# Antibody Fv variants against a DUF3168 domain-containing protein

The binder covers a largely helical surface of its target, a DUF3168 domain-containing protein from *Rhodobacter capsulatus*. Two helical stretches and their adjoining loops make up the site, where small alanines and glycines lie alongside long, positively charged arginines.

Target sequence: MEESFRAALLASGAVTALTGDRIDFGANPQDTACPRLVLWTISDTGGLLLSGPDGISRGRVQVDCYGESYGAAKRLSRAVRAVLDGYSGGGFQGVFHAGTRDSQDSEAPFRVSLDFITVFTS

Starting antibody Fv: VH: QVQLVQSGAEVKKPGASVKVSCKASGYTSTDVEMNWMRQAPGQGLEWMGWIFLKTGDTTYADKFQGRVTFTLDTSISTAYMELSRLRSDDTAVYYCARESEEYSLVPEYWGQGTLVTVSS VL: DVVMTQSPLSLPVTLGQPASISCRSSQSPVSSYAETQLHWYLQKPGQSPQLLIYLVSNRASGVPDRFSGSGSGTDFTLKISRVEAEDVGVYYCMQLLNDRYTFGQGTKLEIK

Folding the sequences together gives this model.
Amino acid sequence: MEESFRAALLASGAVTALTGDRIDFGANPQDTACPRLVLWTISDTGGLLLSGPDGISRGRVQVDCYGESYGAAKRLSRAVRAVLDGYSGGGFQGVFHAGTRDSQDSEAPFRVSLDFITVFTS
Amino acid sequence: QVQLVQSGAEVKKPGASVKVSCKASGYTSTDVEMNWMRQAPGQGLEWMGWIFLKTGDTTYADKFQGRVTFTLDTSISTAYMELSRLRSDDTAVYYCARESEEYSLVPEYWGQGTLVTVSS
Amino acid sequence: DVVMTQSPLSLPVTLGQPASISCRSSQSPVSSYAETQLHWYLQKPGQSPQLLIYLVSNRASGVPDRFSGSGSGTDFTLKISRVEAEDVGVYYCMQLLNDRYTFGQGTKLEIK
Repeated sequence: MEESFRAALLASGAVTALTGDRIDFGANPQDTACPRLVLWTISDTGGLLLSGPDGISRGRVQVDCYGESYGAAKRLSRAVRAVLDGYSGGGFQGVFHAGTRDSQDSEAPFRVSLDFITVFTS
Repeated sequence: QVQLVQSGAEVKKPGASVKVSCKASGYTSTDVEMNWMRQAPGQGLEWMGWIFLKTGDTTYADKFQGRVTFTLDTSISTAYMELSRLRSDDTAVYYCARESEEYSLVPEYWGQGTLVTVSS
Repeated sequence: DVVMTQSPLSLPVTLGQPASISCRSSQSPVSSYAETQLHWYLQKPGQSPQLLIYLVSNRASGVPDRFSGSGSGTDFTLKISRVEAEDVGVYYCMQLLNDRYTFGQGTKLEIK
């Protein structure tokens, strides 16, 4: 699931024009430049084979969009949503935006966090 | 049709500031960016930064960080670019360019340009 | 920093003949499968730039089909199959890469 989620973002010309390949689960490497993405699997199962009665896994992924300014972080978050809102492919039956949170940081890097509900064929 | 009309030409002395306006008309979404570019006489185009028209959030190109400010007056559909501590090499035509509603991140609609001349 | 290099910088062309303008980026995009954010603009004499081609090969609304774009990686080309008098002006490529917009130096197209 995680590899397919990251691959969807890497296939986007708009996202990669902003971040390059700086798209990582859990953390970016030390001293990674902005803009960058950090991805978190938030679902209770973390990759367990928890197929429902219909053979479909349901999960939640948080996408943290970092920028050197709040505007840069928001721009990245819009590019991410353009890819992931309603996305299907790579084993996903659907990916759906569930919420956005803006950081209250007073200095860089600024963060915008996106939550996505995932429907994945296991 | 989307149209961008900019303020008229200006002549400034070194050390002054200039504020260029860009008024949008036509029925357009505010979920887009307005870019600012400039073009020195006989030179190519140079990107200065953008402002998101819905929120007023900005990003400035490194070269202009600390000297340029983008603002909005949403009540009159107008974006502003203010450049301070002007030097003679700031003499240029300044353009606003609105992001396409169809092609994300693509500057599609351009204003007519505003000549700013900085001379002592 | 990304540098966009156009060739030629000056392009005199006979009416009705083809023209070709190249644009090279100093940096490769991350994914060869992702759409490259590379666009072409024409600035006619005394006018502001106008979008001709977006995302490498797509013609903007109202652009004649004698204009075409192609390329991948770091190398991109704008072609005009038959130059007309109204095509005179300066052509710019522009790329969005590393969260920066970068223009080429421009190619001035003139009629011989």

Numbering runs sequentially along each chain and follows no antibody scheme. All structures and binding outcomes here are computed predictions, not measurements. Each mutant is made from, and compared with, the best design so far, called the reference.

## Light-chain L96S

L96S leaves the Fv a far weaker predicted binder. In the starting design, light-chain Leu96 of CDR-L3 rests against target Ala17. Serine is shorter and polar, and probably covers the alanine's methyl group poorly, although the mutant cannot be placed reliably on the target. Leucine stays.

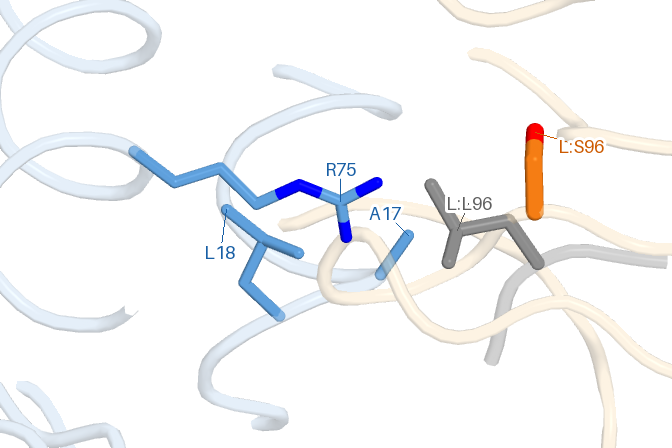
Light-chain L96S, overlaid on the reference pose, is shown with the old side chain gray, the new one orange, and target Ala17, Leu18 and Arg75 blue. Here and below, any dashes link polar atoms that lie close in one sampled model; the text counts only contacts that most of the models share.

## Light-chain D99M

With D99M, predicted binding goes down sharply. Light-chain Asp99 in CDR-L3 forms a salt bridge with target Arg75, touches Leu18 and Pro35, and shares a backbone hydrogen bond with Ala17. The mutant's pose is uncertain, but methionine cannot supply the negative charge, a likely reason for the loss. Aspartate is kept.

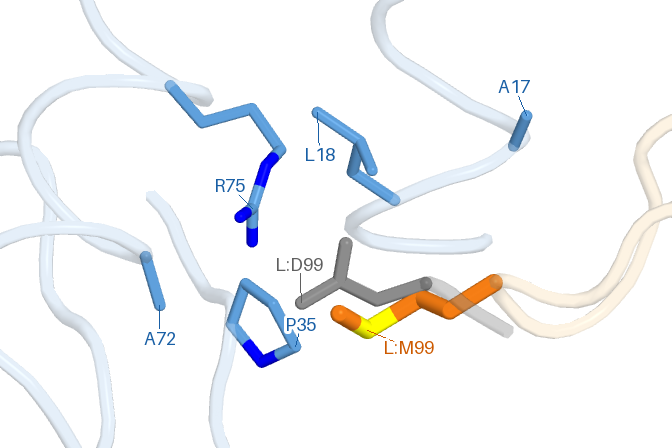
Light-chain D99M appears beside target Ala17, Leu18, Pro35 and Arg75.

## Heavy-chain E33R

If E33R is made, the reference remains the better predicted binder. Heavy-chain Glu33 in CDR-H1 forms salt bridges with target Arg75 and Arg78. Reversing its charge presumably turns attraction into repulsion, though no dependable structure shows this.

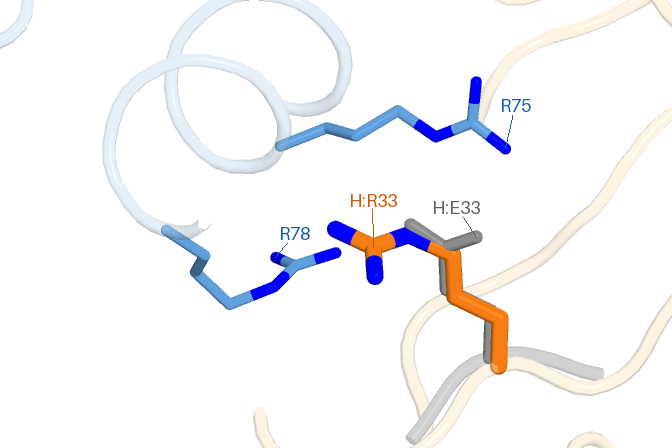
Heavy-chain E33R is overlaid on the reference pose near target Arg75 and Arg78.

## Heavy-chain T55N

The binder is altered by T55N, and its predicted grip tightens. Heavy-chain Thr55 in CDR-H2 has no lasting contact with the target, and asparagine only grazes target Tyr70. However, nearby heavy-chain Asp57 gains a hydrogen bond to the Tyr70 backbone, so the benefit may come indirectly, through the shape of the loop. This mutant becomes the reference.

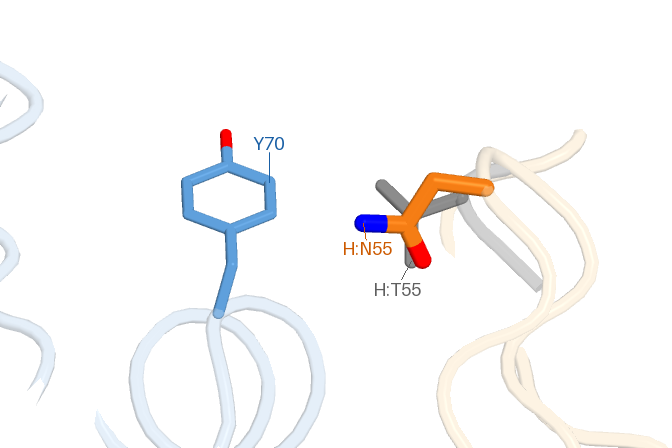
Heavy-chain T55N is shown by target Tyr70, with the earlier binder overlaid on the new pose.

## Heavy-chain L105T

Carrying L105T, the Fv is expected to bind much less readily. Heavy-chain Leu105 in CDR-H3 lies against target Ala14, Leu18 and Arg75, spanning both helical stretches. Threonine, shorter and partly polar, probably cannot fill that space, although its placement is unresolved. Leucine stays.

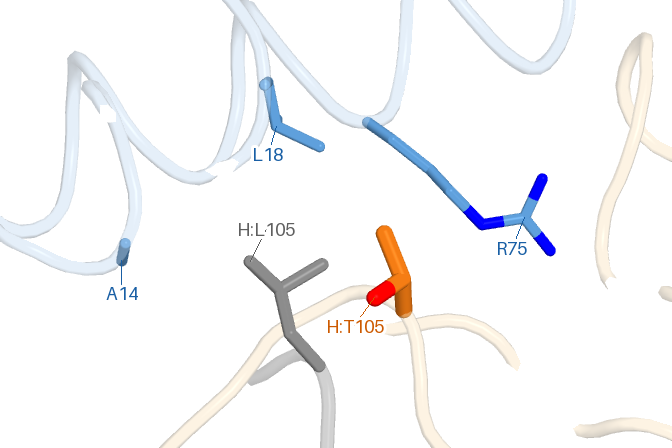
Heavy-chain L105T is drawn with target Ala14, Leu18 and Arg75.

## Heavy-chain S104I

Next to the reference, the S104I mutant is predicted to bind better. Heavy-chain Ser104 in CDR-H3 makes no consistent contact, whereas isoleucine reaches target Ala79 and Ala82. Alanines about a helical turn apart offer a low, nonpolar patch, and burying it plausibly explains the gain. S104I joins T55N in the reference.

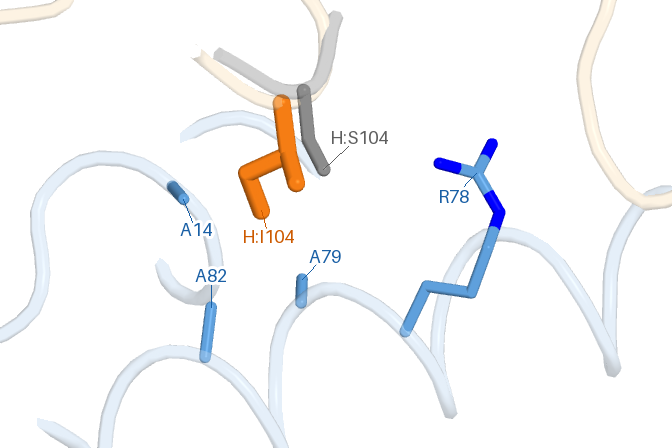
Heavy-chain S104I appears with target Ala14, Arg78, Ala79 and Ala82.

## Light-chain D99F

D99F leaves the Fv a much weaker predicted binder, and no trustworthy pose emerges. Phenylalanine removes the charge that pairs light-chain Asp99 with target Arg75, and its ring may also crowd the backbone hydrogen bond to target Ala17. As with methionine, hydrophobic bulk seems no substitute for the carboxylate. Aspartate remains.

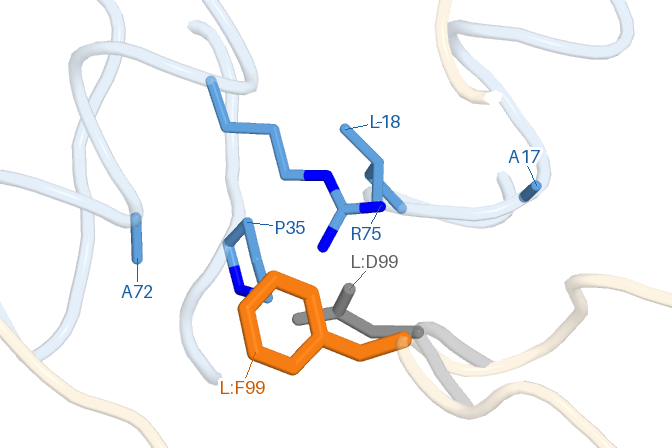
Light-chain D99F is shown among target Ala17, Leu18, Pro35 and Arg75.

## Heavy-chain V32L

With V32L, predicted binding stays about where it was. Valine and leucine at this CDR-H1 position both just brush target Arg78, so the extra carbon appears to add little. The reference keeps valine.

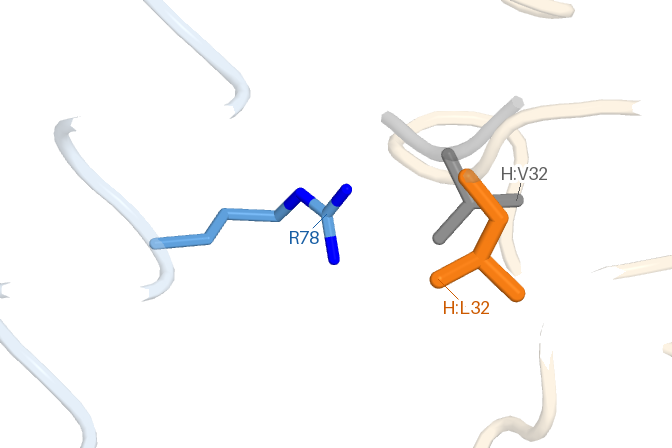
Heavy-chain V32L is drawn beside target Arg78.

## Heavy-chain D57S

If D57S is made, the reference remains by far the better predicted binder. Heavy-chain Asp57 in CDR-H2 sits against target Ser69 and Gly71 and hydrogen-bonds to the backbone of Tyr70 and Gly71. Serine keeps the Gly71 bond and touches Tyr70, but no longer bonds to it. These target residues begin a helix, where exposed backbone amides often favor a negative charge, which may explain the preference for aspartate.

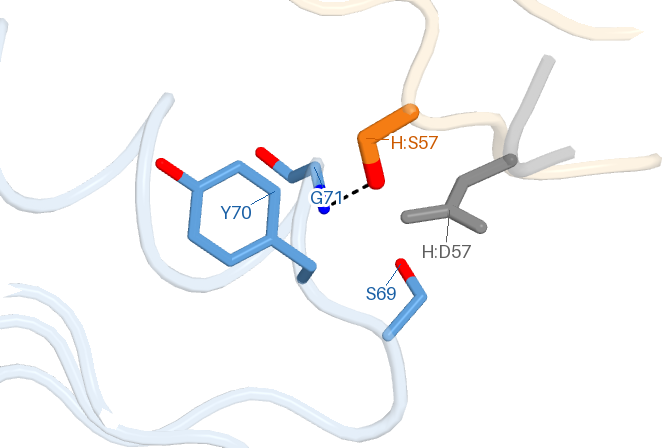
Heavy-chain D57S appears with target Ser69, Tyr70 and Gly71.

## Heavy-chain L105D

The replacement L105D greatly loosens the binder's modelled grip. It puts a carboxylate where leucine meets target Ala14, Leu18 and Arg75. The new geometry is uncertain, but the cost of stripping water from a charge in these largely nonpolar surroundings probably outweighs any attraction to the arginine. Leucine is retained.

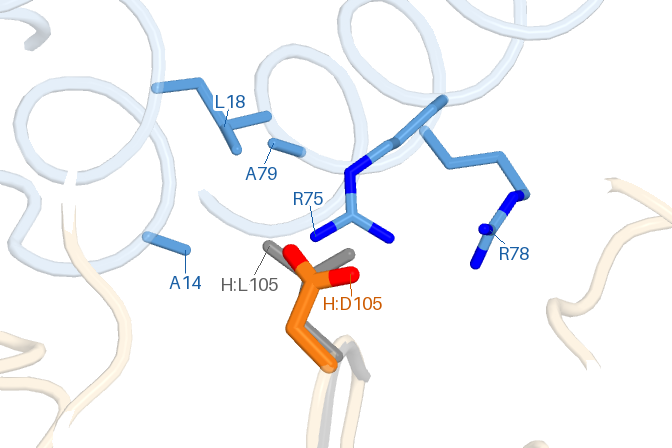
Heavy-chain L105D is overlaid on the reference pose among target Ala14, Leu18, Arg75 and Arg78.

## Light-chain A34S

Bearing A34S, the Fv is predicted to bind far less readily. Light-chain Ala34 in CDR-L1 touches target Ala11, while serine holds no stable contact. A hydroxyl may suit this close nonpolar fit poorly, though the lost contact alone hardly explains so large a drop. Alanine stays.

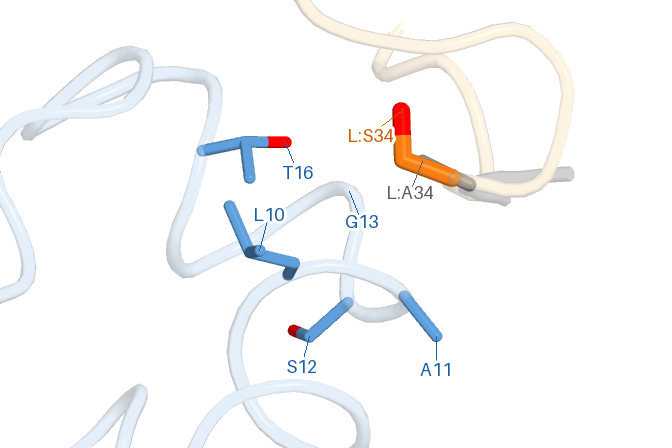
Light-chain A34S is shown near target Ala11, Ser12 and Gly13.

## Heavy-chain L105Q

Compared with the reference, the L105Q mutant is computed to bind far worse. Glutamine touches target Ala14 and hydrogen-bonds to its backbone, but lacks leucine's contacts with Leu18 and Arg75. Heavy-chain Glu33 also loses its salt bridge to target Arg78. New packing, of heavy-chain Asn55 against target Tyr70 and heavy-chain Ile104 against target Ala14, apparently cannot compensate. Together with threonine and aspartate, glutamine suggests that this position needs nonpolar bulk. The reference is unchanged.

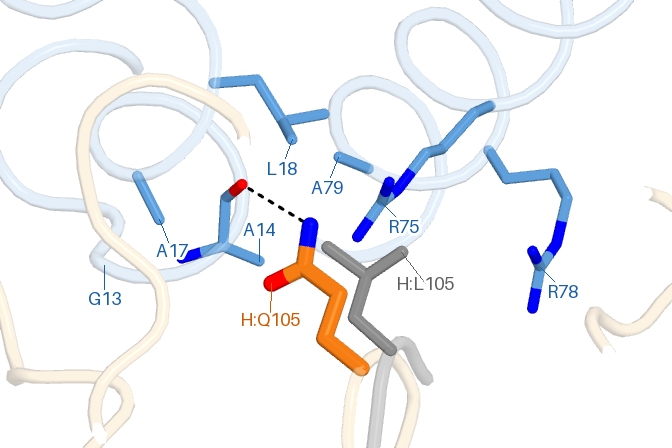
Heavy-chain L105Q is drawn with target Ala14, Leu18, Arg75 and Arg78.

## Heavy-chain I104W

I104W makes the Fv a weaker predicted binder. Tryptophan still meets target Ala79 but trades Ala82 for Arg78, and heavy-chain Phe52 loses contact with target Tyr70. The large ring may shift the fit, so isoleucine, which stays, seems better matched to this patch than either serine or tryptophan.

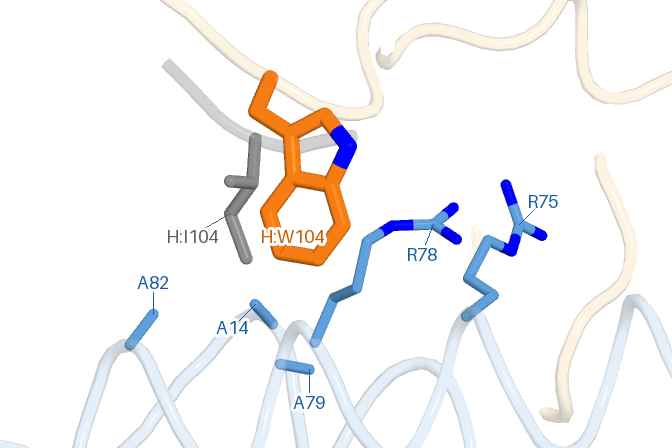
Heavy-chain I104W appears beside target Arg78, Ala79 and Ala82.

## Heavy-chain E33Y

With E33Y, predicted binding falls steeply. Neutral, bulky tyrosine cannot reproduce the salt bridges from heavy-chain Glu33 to target Arg75 and Arg78. Both replacements here remove the acid, a likely shared cause, but without reliable poses it is unclear why tyrosine brings the larger drop. Glutamate is kept.

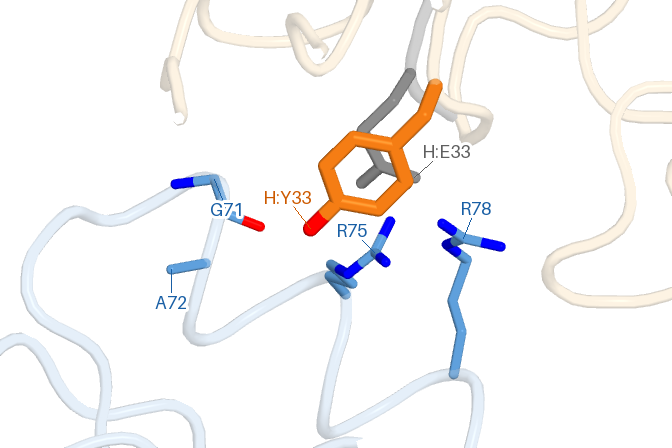
Heavy-chain E33Y is overlaid on the reference pose near target Gly71, Ala72, Arg75 and Arg78.

## The final design

The best design of the series carries heavy-chain T55N+S104I and is predicted to bind far better than the start, with a confidently modelled interface.

Final sequence: VH: QVQLVQSGAEVKKPGASVKVSCKASGYTSTDVEMNWMRQAPGQGLEWMGWIFLKNGDTTYADKFQGRVTFTLDTSISTAYMELSRLRSDDTAVYYCARESEEYILVPEYWGQGTLVTVSS VL: DVVMTQSPLSLPVTLGQPASISCRSSQSPVSSYAETQLHWYLQKPGQSPQLLIYLVSNRASGVPDRFSGSGSGTDFTLKISRVEAEDVGVYYCMQLLNDRYTFGQGTKLEIK

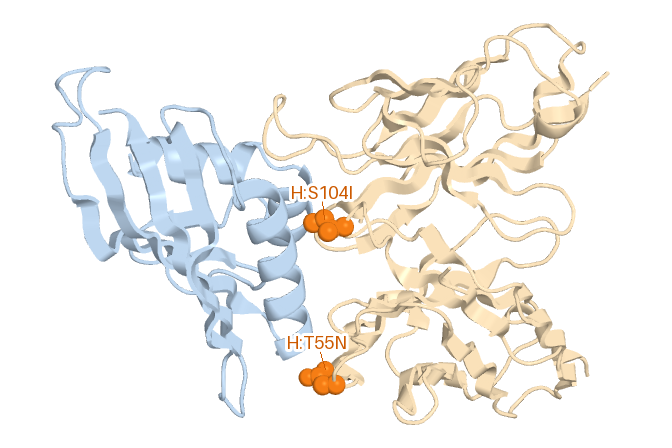
The final complex shows the target pale blue and the binder pale orange, with the side chains of heavy-chain T55N+S104I as orange spheres.

## What this target wants from a binder

The predictions favor acidic side chains facing the target's arginines: heavy-chain Glu33 for Arg75 and Arg78, and light-chain Asp99 for Arg75. Another acid, heavy-chain Asp57, suits the target backbone at Tyr70 and Gly71, apparently helped by asparagine at heavy-chain position 55.

Over the target's alanines, they favor aliphatic side chains of fitting size. Heavy-chain Leu105 covers Ala14 and neighboring Leu18, heavy-chain Ile104 covers Ala79 and Ala82, light-chain Leu96 meets Ala17, and light-chain Ala34 meets Ala11. Heavy-chain Trp50, Phe52 and Glu99 and light-chain Tyr101 also contact the target, but no mutant tests them.

The predictions argue against removing the three tested acids, putting polar groups at those nonpolar contacts, or enlarging heavy-chain position 104 to tryptophan.